The target is a GFA family protein from Alphaproteobacteria.

Target sequence: MSELQLDGGCLCGAVRFECRSKVLNAYKCHCRECQQSSGGGFMGVMWVHDRGFRFVKGEPKFHMSVPSAGRELHRGFCADCGATVIVRNTAAKGLLFIVPSALDDPSVFAPRMEIWTGRAYGWDLIDATTPTFEGQPSDQEMLSFATF

Starting nanobody, numbered sequentially along its chain: EVQLVESGGGLVQAGDSLRLSCTASGRTFKLPAMAWFRQAPGKEREFVSVISLIDDYTDYADSVRGRFSISADSAKNTVYLQMNSLKPEDTAVYYCAVSNRLYLFSDDDEDEYTHWGQGTQVTVSS

This is the structural model for those sequences.
Amino acid sequence: MSELQLDGGCLCGAVRFECRSKVLNAYKCHCRECQQSSGGGFMGVMWVHDRGFRFVKGEPKFHMSVPSAGRELHRGFCADCGATVIVRNTAAKGLLFIVPSALDDPSVFAPRMEIWTGRAYGWDLIDATTPTFEGQPSDQEMLSFATF
Amino acid sequence: EVQLVESGGGLVQAGDSLRLSCTASGRTFKLPAMAWFRQAPGKEREFVSVISLIDDYTDYADSVRGRFSISADSAKNTVYLQMNSLKPEDTAVYYCAVSNRLYLFSDDDEDEYTHWGQGTQVTVSS
Repeated sequence: MSELQLDGGCLCGAVRFECRSKVLNAYKCHCRECQQSSGGGFMGVMWVHDRGFRFVKGEPKFHMSVPSAGRELHRGFCADCGATVIVRNTAAKGLLFIVPSALDDPSVFAPRMEIWTGRAYGWDLIDATTPTFEGQPSDQEMLSFATF
Repeated sequence: EVQLVESGGGLVQAGDSLRLSCTASGRTFKLPAMAWFRQAPGKEREFVSVISLIDDYTDYADSVRGRFSISADSAKNTVYLQMNSLKPEDTAVYYCAVSNRLYLFSDDDEDEYTHWGQGTQVTVSS
């Protein structure tokens, strides 16, 4: 698995990042928080190495939530334009989650899973060729699709 | 079932080095973290070091920082502990531990690790 250059930022350009990492996992999440925070039917998520990532202009503001016991999620968004760019899970110390809509080239996003599809709206089509999970996959299910 | 095979323990003199290894085999999990703990006679088991197999995150107990080095060969599901400048207080049974969980909330908490080896004795004479 080759490392990629995964640069990006928010809509208005006030927050910019550079990232050089393998894509360790990729999926669409249809949970309610991802729907509300993205403004769509799902949020795309890419796992990258935290150490390969840096902000090069500005910094996001973070909103913390606890969608399951012991899993604090910090969603980073631009305070000026509202665009979500990253998510951190404080229990996933070596991982950073990039939102593919924040990438300069979002076409590199290739989902391996669709999760929380039980919350998907009828107008939001699920790719029948992608493995799907009605709720949160187990840790080993998530890891089985990961490259590391 | 994950099985952990430890090796490299022994009797050495203060100031010597020793290299431990631990290989996880059996049922093939993706193992995001592997760690070393140790237990000296009459004491509670304590954290020594951890490595993430997802990235190169490592951490060490203060008592061994700078002297011990953890590394991994993720293709072989093997972790190594290089122990340099050994002291008599390093004498302990050393345990390999692995987690099959994606998330670790506390690296040094034994309850975060799901599978344990039988241990290997390290004895450091003065």

All structures and outcomes here are computational predictions, and none comes from a binding experiment.

## Round 1: Lys30Arg

What happens when Lys30Arg exchanges one positive side chain for another in the binder's CDR1 loop?

Result: The variant ranks far lower than the starting design, which remains the incumbent. Lys30 lies against target Leu143 and Phe148, hydrogen-bonds to the backbone of target Ala146, and uses its own backbone to bond with target Gln140. The arginine variant cannot be placed reliably on the target, so its contacts are unknown, but charge alone seems insufficient here.

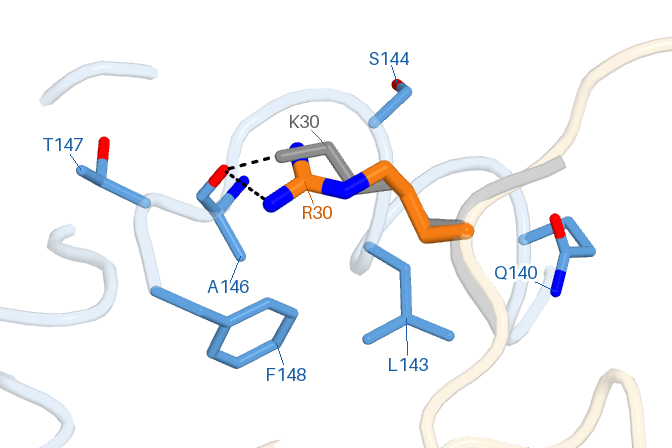
Lys30Arg, with the old side chain in gray, the new one in orange, and target residues including Gln140, Leu143, Ala146 and Phe148 in blue. Each close-up shows one of several predicted models, with close polar atoms joined by dashes; the text goes by what most predictions agree on, which may be fewer bonds.

## Round 2: Tyr103Lys

How does Tyr103Lys, which trades a CDR3 ring for a flexible, charged chain, affect the design?

Result: It ranks much lower and is dropped. Tyr103 nestles against target Arg71, Asn89, Ala91 and Ala92, whereas the lysine variant has no dependable binding arrangement. Lysine may cover the two alanines poorly and bring an unwelcome positive charge near Arg71.

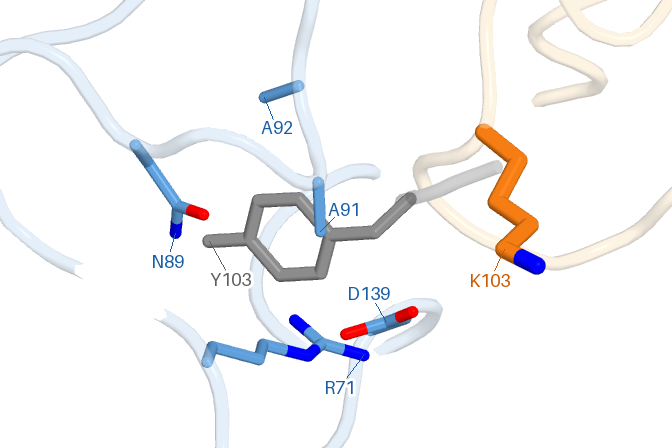
Tyr103Lys with target Arg71, Asn89, Ala91, Ala92 and Asp139.

## Round 3: Leu104Ile

Does moving a side-chain branch in CDR3, through Leu104Ile, make a difference?

Result: The replacement ranks higher, giving a new incumbent. Both residues make the same backbone-to-backbone hydrogen bond with target Ala91, so the contacts do not explain the gain. Isoleucine branches closer to the backbone, which might help hold the loop in a useful shape.

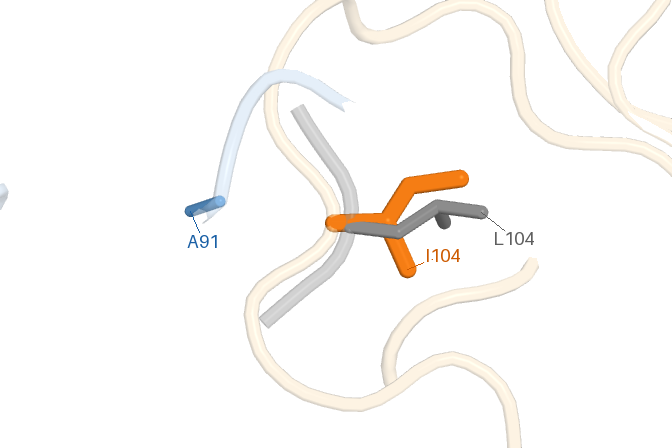
Leu104Ile beside target Ala91.

## Round 4: Asp107Pro

What does Asp107Pro do further along CDR3?

Result: This design ranks lower, so Asp107 stays. The aspartate only grazes target Lys93, and proline makes no lasting target contact. Binder Leu53, Ile54 and Tyr57 gain contacts with target Phe148, Trp47 and Lys93, respectively, but binder Ile104 loses its backbone bond to target Ala91. Proline restricts backbone geometry and may shift the loop unfavorably.

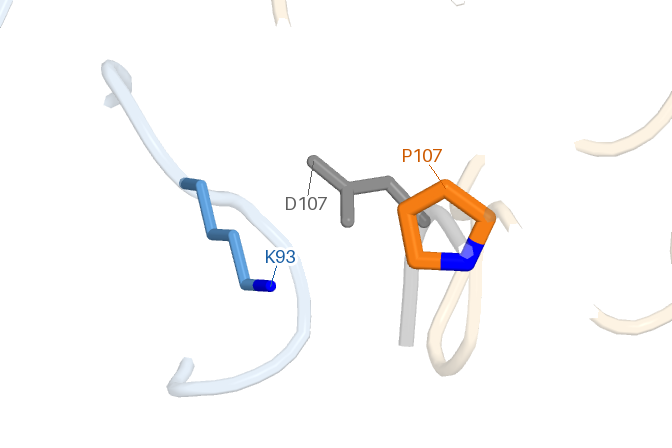
Asp107Pro with target Lys93.

## Round 5: Phe29His

How does CDR1 respond to the smaller, more polar ring of Phe29His?

Result: The variant ranks far lower than the incumbent and is set aside. Phe29 rests against target Gln140, while histidine leaves the binder without a trustworthy placement. The larger nonpolar ring may support both that contact and the shape of CDR1.

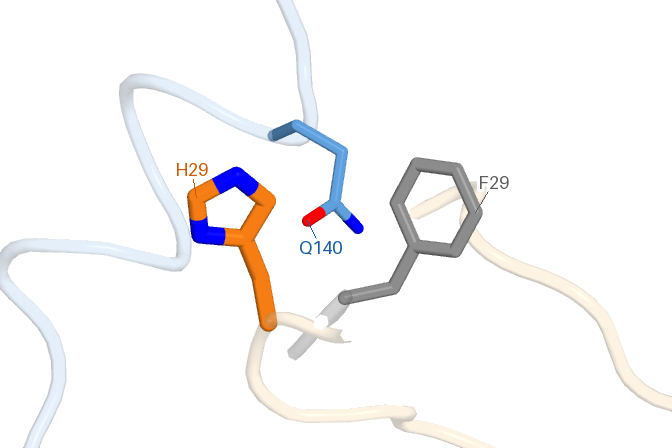
Phe29His near target Gln140, with the variant superimposed on the earlier design's pose.

## Round 6: Lys30Arg with Ile104

How does Lys30Arg fare now that the binder carries Ile104?

Result: Again it ranks far lower, and lysine stays. The incumbent's Lys30 still engages target Gln140, Leu143, Ala146 and Phe148, and the prediction again finds no convincing complex with arginine. The change in CDR3 has not made this replacement tolerable.

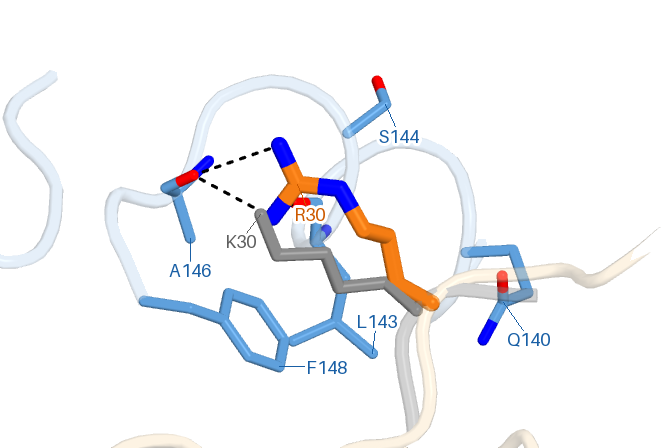
Lys30Arg with target Gln140, Leu143, Ser144, Ala146 and Phe148.

## Round 7: Asp56Glu/Tyr103Phe

What comes of Asp56Glu/Tyr103Phe, which lengthens an acid in CDR2 and removes a hydroxyl in CDR3?

Result: The pair ranks higher, and both replacements enter the incumbent. Where Asp56 only brushes target Arg51, Glu56 forms a salt bridge with it and also meets target His49. Phe103 keeps target Ala91 and Ala92 but exchanges the polar Arg71 and Asn89 for the nonpolar Leu95.

Elsewhere, binder Lys30 gains a hydrogen bond to the backbone of target Leu143, binder Leu53 reaches target Phe148, and binder Ile54 switches from target Leu95 to Trp47. Binder Asn100 loses its packing against target Gln140. Better charge pairing and a more hydrophobic fit are both plausible, but this round cannot separate them.

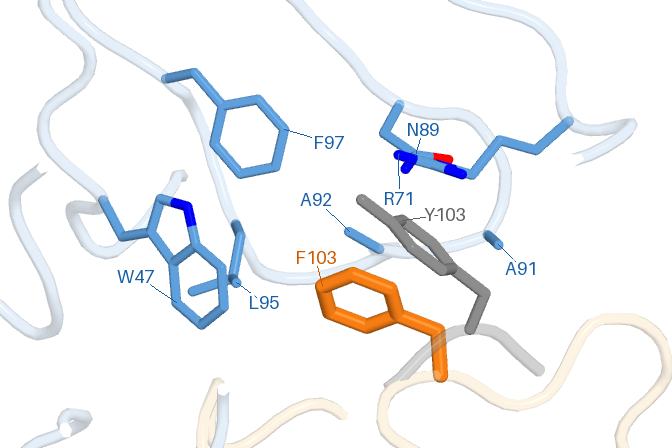
Tyr103Phe among target residues including Trp47, Arg71, Ala91, Ala92 and Leu95.

## Round 8: Leu53Pro

What is the effect of Leu53Pro in CDR2?

Result: With proline, the design ranks far lower and is discarded. Leu53 makes a hydrophobic contact with target Phe148, and no reliable complex emerges once it is replaced. Proline has less reach and no backbone NH, so it could disturb both that contact and the local fold.

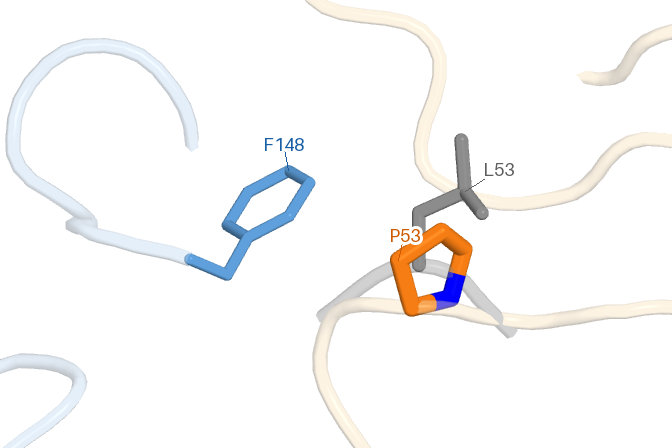
Leu53Pro with target Phe148.

## Round 9: Lys30Arg with Glu56 and Phe103

Where does Lys30Arg land once the binder also has Glu56 and Phe103?

Result: It still ranks much lower, leaving the incumbent in place. This time arginine reproduces lysine's contacts, with hydrogen bonds to target Gln140, Leu143 and Ala146 and packing against Leu143 and Phe148. The only loss is between binder Glu56 and target His49, which hardly explains so large a drop. The preference for lysine holds across these backgrounds, perhaps because arginine's broader tip fits less comfortably.

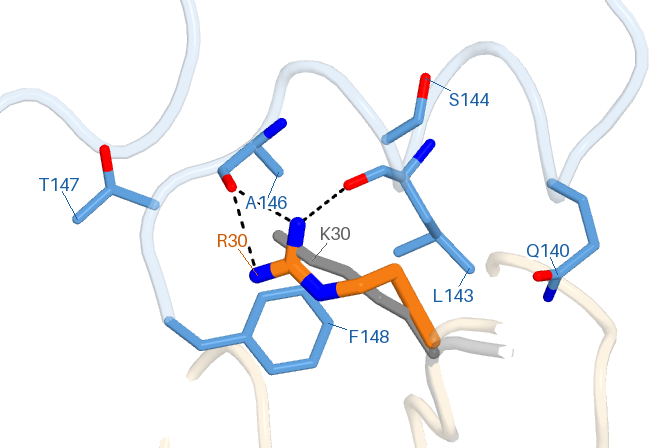
Lys30Arg among target residues including Gln140, Leu143, Ala146 and Phe148.

## Round 10: Glu56Leu

What happens when Glu56Leu makes this CDR2 position nonpolar?

Result: Leucine ranks lower, so glutamate is kept. Both side chains touch target His49, but only glutamate forms the salt bridge with target Arg51. That suggests the negative charge contributes something that packing alone does not supply.

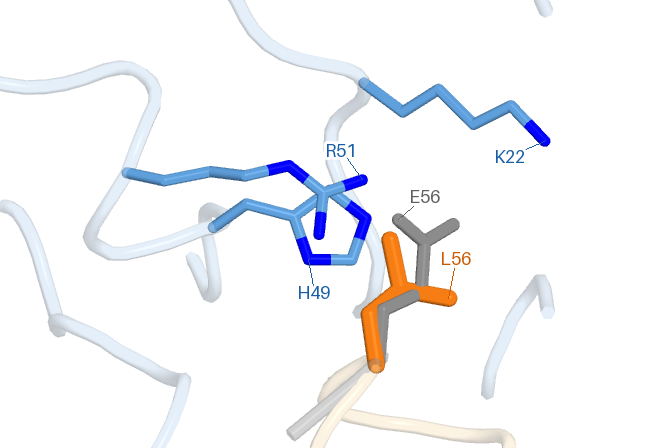
Glu56Leu with target Lys22, His49 and Arg51.

## Round 11: Phe29Val

How does the compact, nonpolar side chain of Phe29Val compare with the CDR1 ring?

Result: The design ranks far lower, and Phe29 stays. Valine still touches target Gln140, but other contacts disappear: binder Lys30's hydrogen bond to target Leu143, binder Ile54's packing with target Trp47, and binder Asp55's with target Leu95. Taken with the histidine result, this suggests that the position needs both bulk and nonpolar character, possibly to brace the neighboring loops.

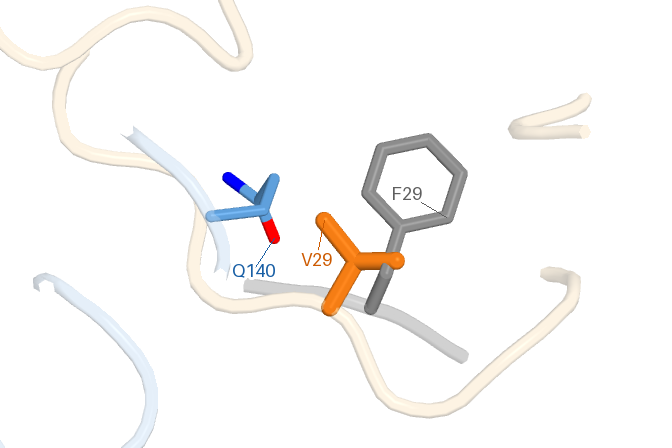
Phe29Val beside target Gln140.

## Round 12: Phe103Tyr/Ile104Leu

What if Phe103Tyr/Ile104Leu restores the original CDR3 while the binder keeps Glu56?

Result: The reversion ranks much lower and is not adopted. Tyr103 returns to target Arg71 and Asn89 and leaves Leu95. Leu104 makes a backbone bond with target Ala91, which the incumbent's Ile104 only skims. Binder Ile54 shifts from target Trp47 back to Leu95, while binder Asp55 and Glu56 lose their packing with target Leu95 and His49, respectively. Glu56 alone evidently cannot sustain the incumbent's rank, though the two reversions are not separated here.

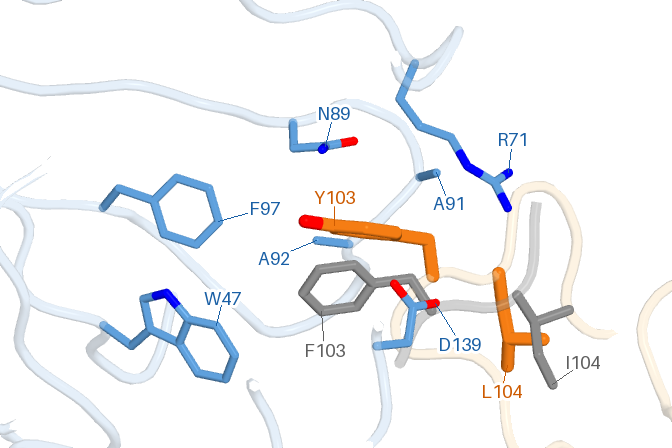
Phe103Tyr/Ile104Leu with target residues including Trp47, Arg71, Asn89, Ala91 and Ala92.

## Round 13: Asp55Ser

How does Asp55Ser, which puts a small, neutral side chain in CDR2, change things?

Result: Serine ranks higher and joins the incumbent. It preserves the backbone bond to target His49 and the packing against Gly94 and Leu95, and adds a backbone bond to target Arg51. Its side chain bonds to the target backbone at Lys93 instead of Gly94.

Binder Ile54 also gains target Leu95 and Leu143, and the backbone of binder Phe105 bonds to target Lys93, although binder Lys30 loses its hydrogen bond to target Leu143. A small hydroxyl is probably easier to tuck against the target backbone than a charged carboxylate.

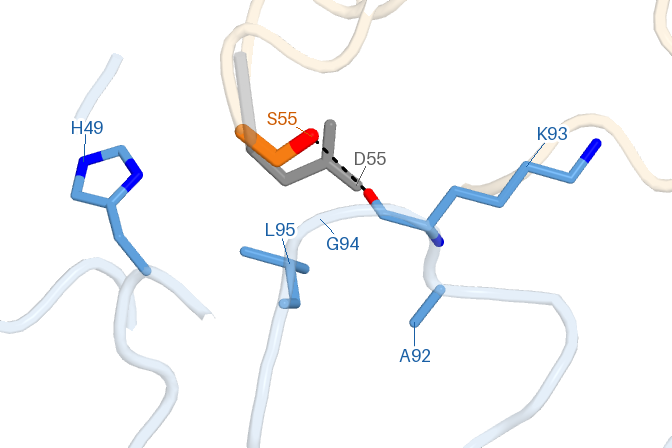
Asp55Ser with target His49, Ala92, Lys93, Gly94 and Leu95.

## Round 14: Phe105Glu

What follows when Phe105Glu swaps a CDR3 ring for an acid?

Result: The two designs rank about level, and the incumbent keeps Phe105. Glutamate gives up packing against target Arg71 and Ala91 for a salt bridge with Arg71, while the backbone bond to target Lys93 persists. One kind of interaction appears to compensate for the other.

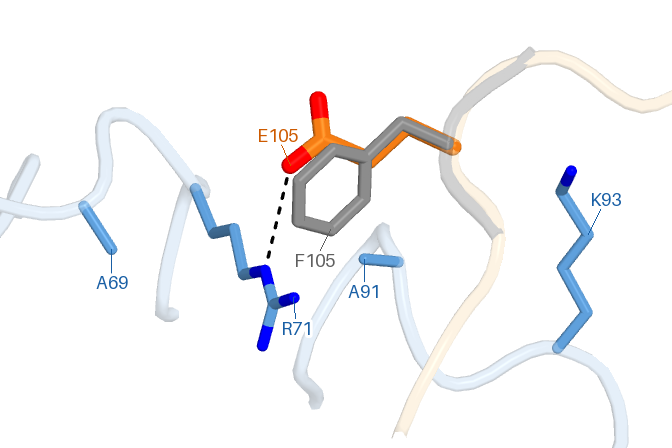
Phe105Glu with target Ala69, Arg71, Ala91 and Lys93.

## Round 15: Leu102Tyr/Phe105Tyr

How does CDR3 take the two tyrosines of Leu102Tyr/Phe105Tyr?

Result: Together they rank lower, and neither is kept. Tyr102 retains leucine's packing with target Trp47, Asp139, Met142 and Leu143 but loses the backbone bond to Asp139. Tyr105 keeps its packing and adds a hydrogen bond to target Arg71, but loses the backbone bond to target Lys93. Binder Arg101 and Phe103 gain contacts with target Asp139 and Asn89, respectively. The lost backbone bonds may outweigh these additions, though neither replacement can be blamed alone.

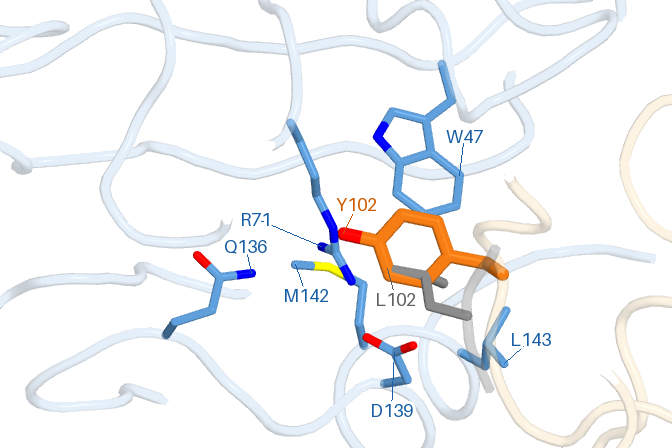
Leu102Tyr among target residues including Trp47, Asp139, Met142 and Leu143.

## Round 16: Arg101Phe

Does it matter if Arg101Phe replaces a CDR3 charge with an aromatic ring?

Result: The rank is essentially unchanged, and Arg101 stays. Either residue makes only glancing contact with target Asp139 and Leu143, which may be why such different side chains fare alike.

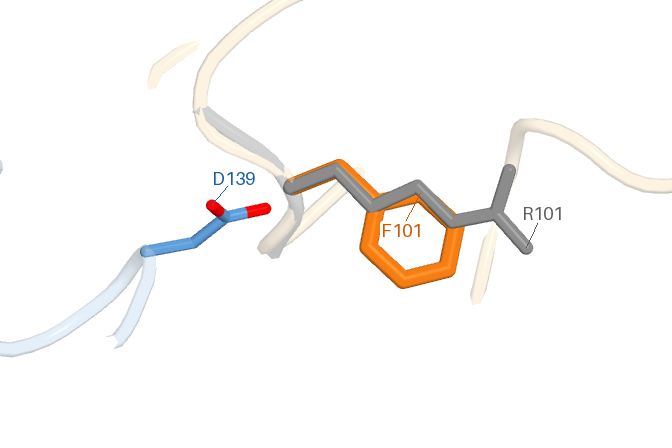
Arg101Phe near target Asp139.

## Round 17: Asn100Ser

What does shortening a polar CDR3 side chain with Asn100Ser do?

Result: The variant ranks roughly even with the incumbent, which is retained. Asparagine and serine both hydrogen-bond to target Gln140 through their backbone, so the contact seems indifferent to this exchange.

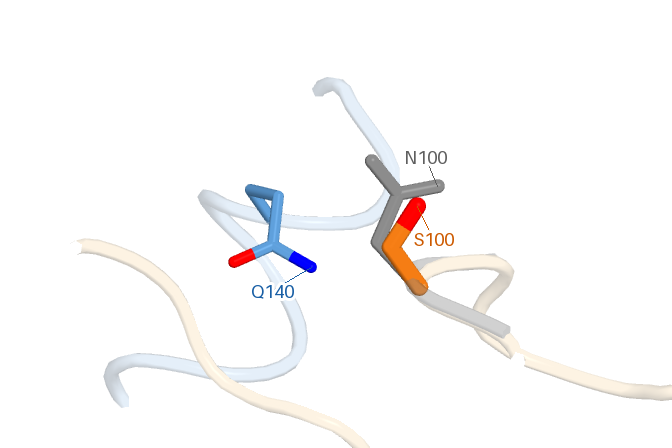
Asn100Ser beside target Gln140.

## The overall best design

The best design is the incumbent from round 13. It carries Asp55Ser/Asp56Glu/Tyr103Phe/Leu104Ile, ranks far higher than the starting nanobody, and has a confidently predicted interface.

Final sequence: EVQLVESGGGLVQAGDSLRLSCTASGRTFKLPAMAWFRQAPGKEREFVSVISLISEYTDYADSVRGRFSISADSAKNTVYLQMNSLKPEDTAVYYCAVSNRLFIFSDDDEDEYTHWGQGTQVTVSS

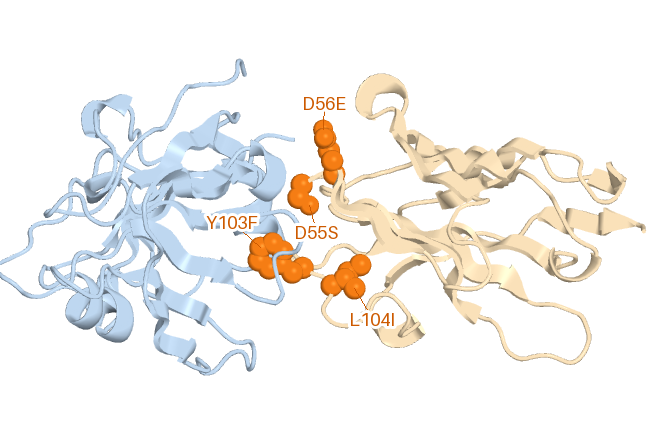
The whole final complex, with the target in pale blue, the binder in pale orange, and the side chains that differ from the start as orange spheres.

## What this target wants

The predictions favor nonpolar cover over target Trp47, Leu95, Leu143 and Phe148, supplied largely by binder Leu53, Ile54, Leu102 and Phe103, with isoleucine preferred to leucine at neighboring position 104. In CDR1, they favor a large nonpolar ring at 29, against target Gln140, and specifically lysine at 30, against target Leu143 and Phe148.

Around that patch, they favor a small, neutral hydrogen-bonding residue at binder position 55 and glutamate at 56 to pair with target Arg51. Backbone bonds from CDR3 to target Lys93, Asp139 and Gln140 also appear worth preserving. There is more freedom at binder positions 100, 101 and 105, which tolerate serine, phenylalanine and glutamate, respectively.

The predictions disfavor a binder with histidine or valine at 29, arginine at 30, proline at 53 or 107, leucine at 56, lysine at 103, or tyrosines at both 102 and 105.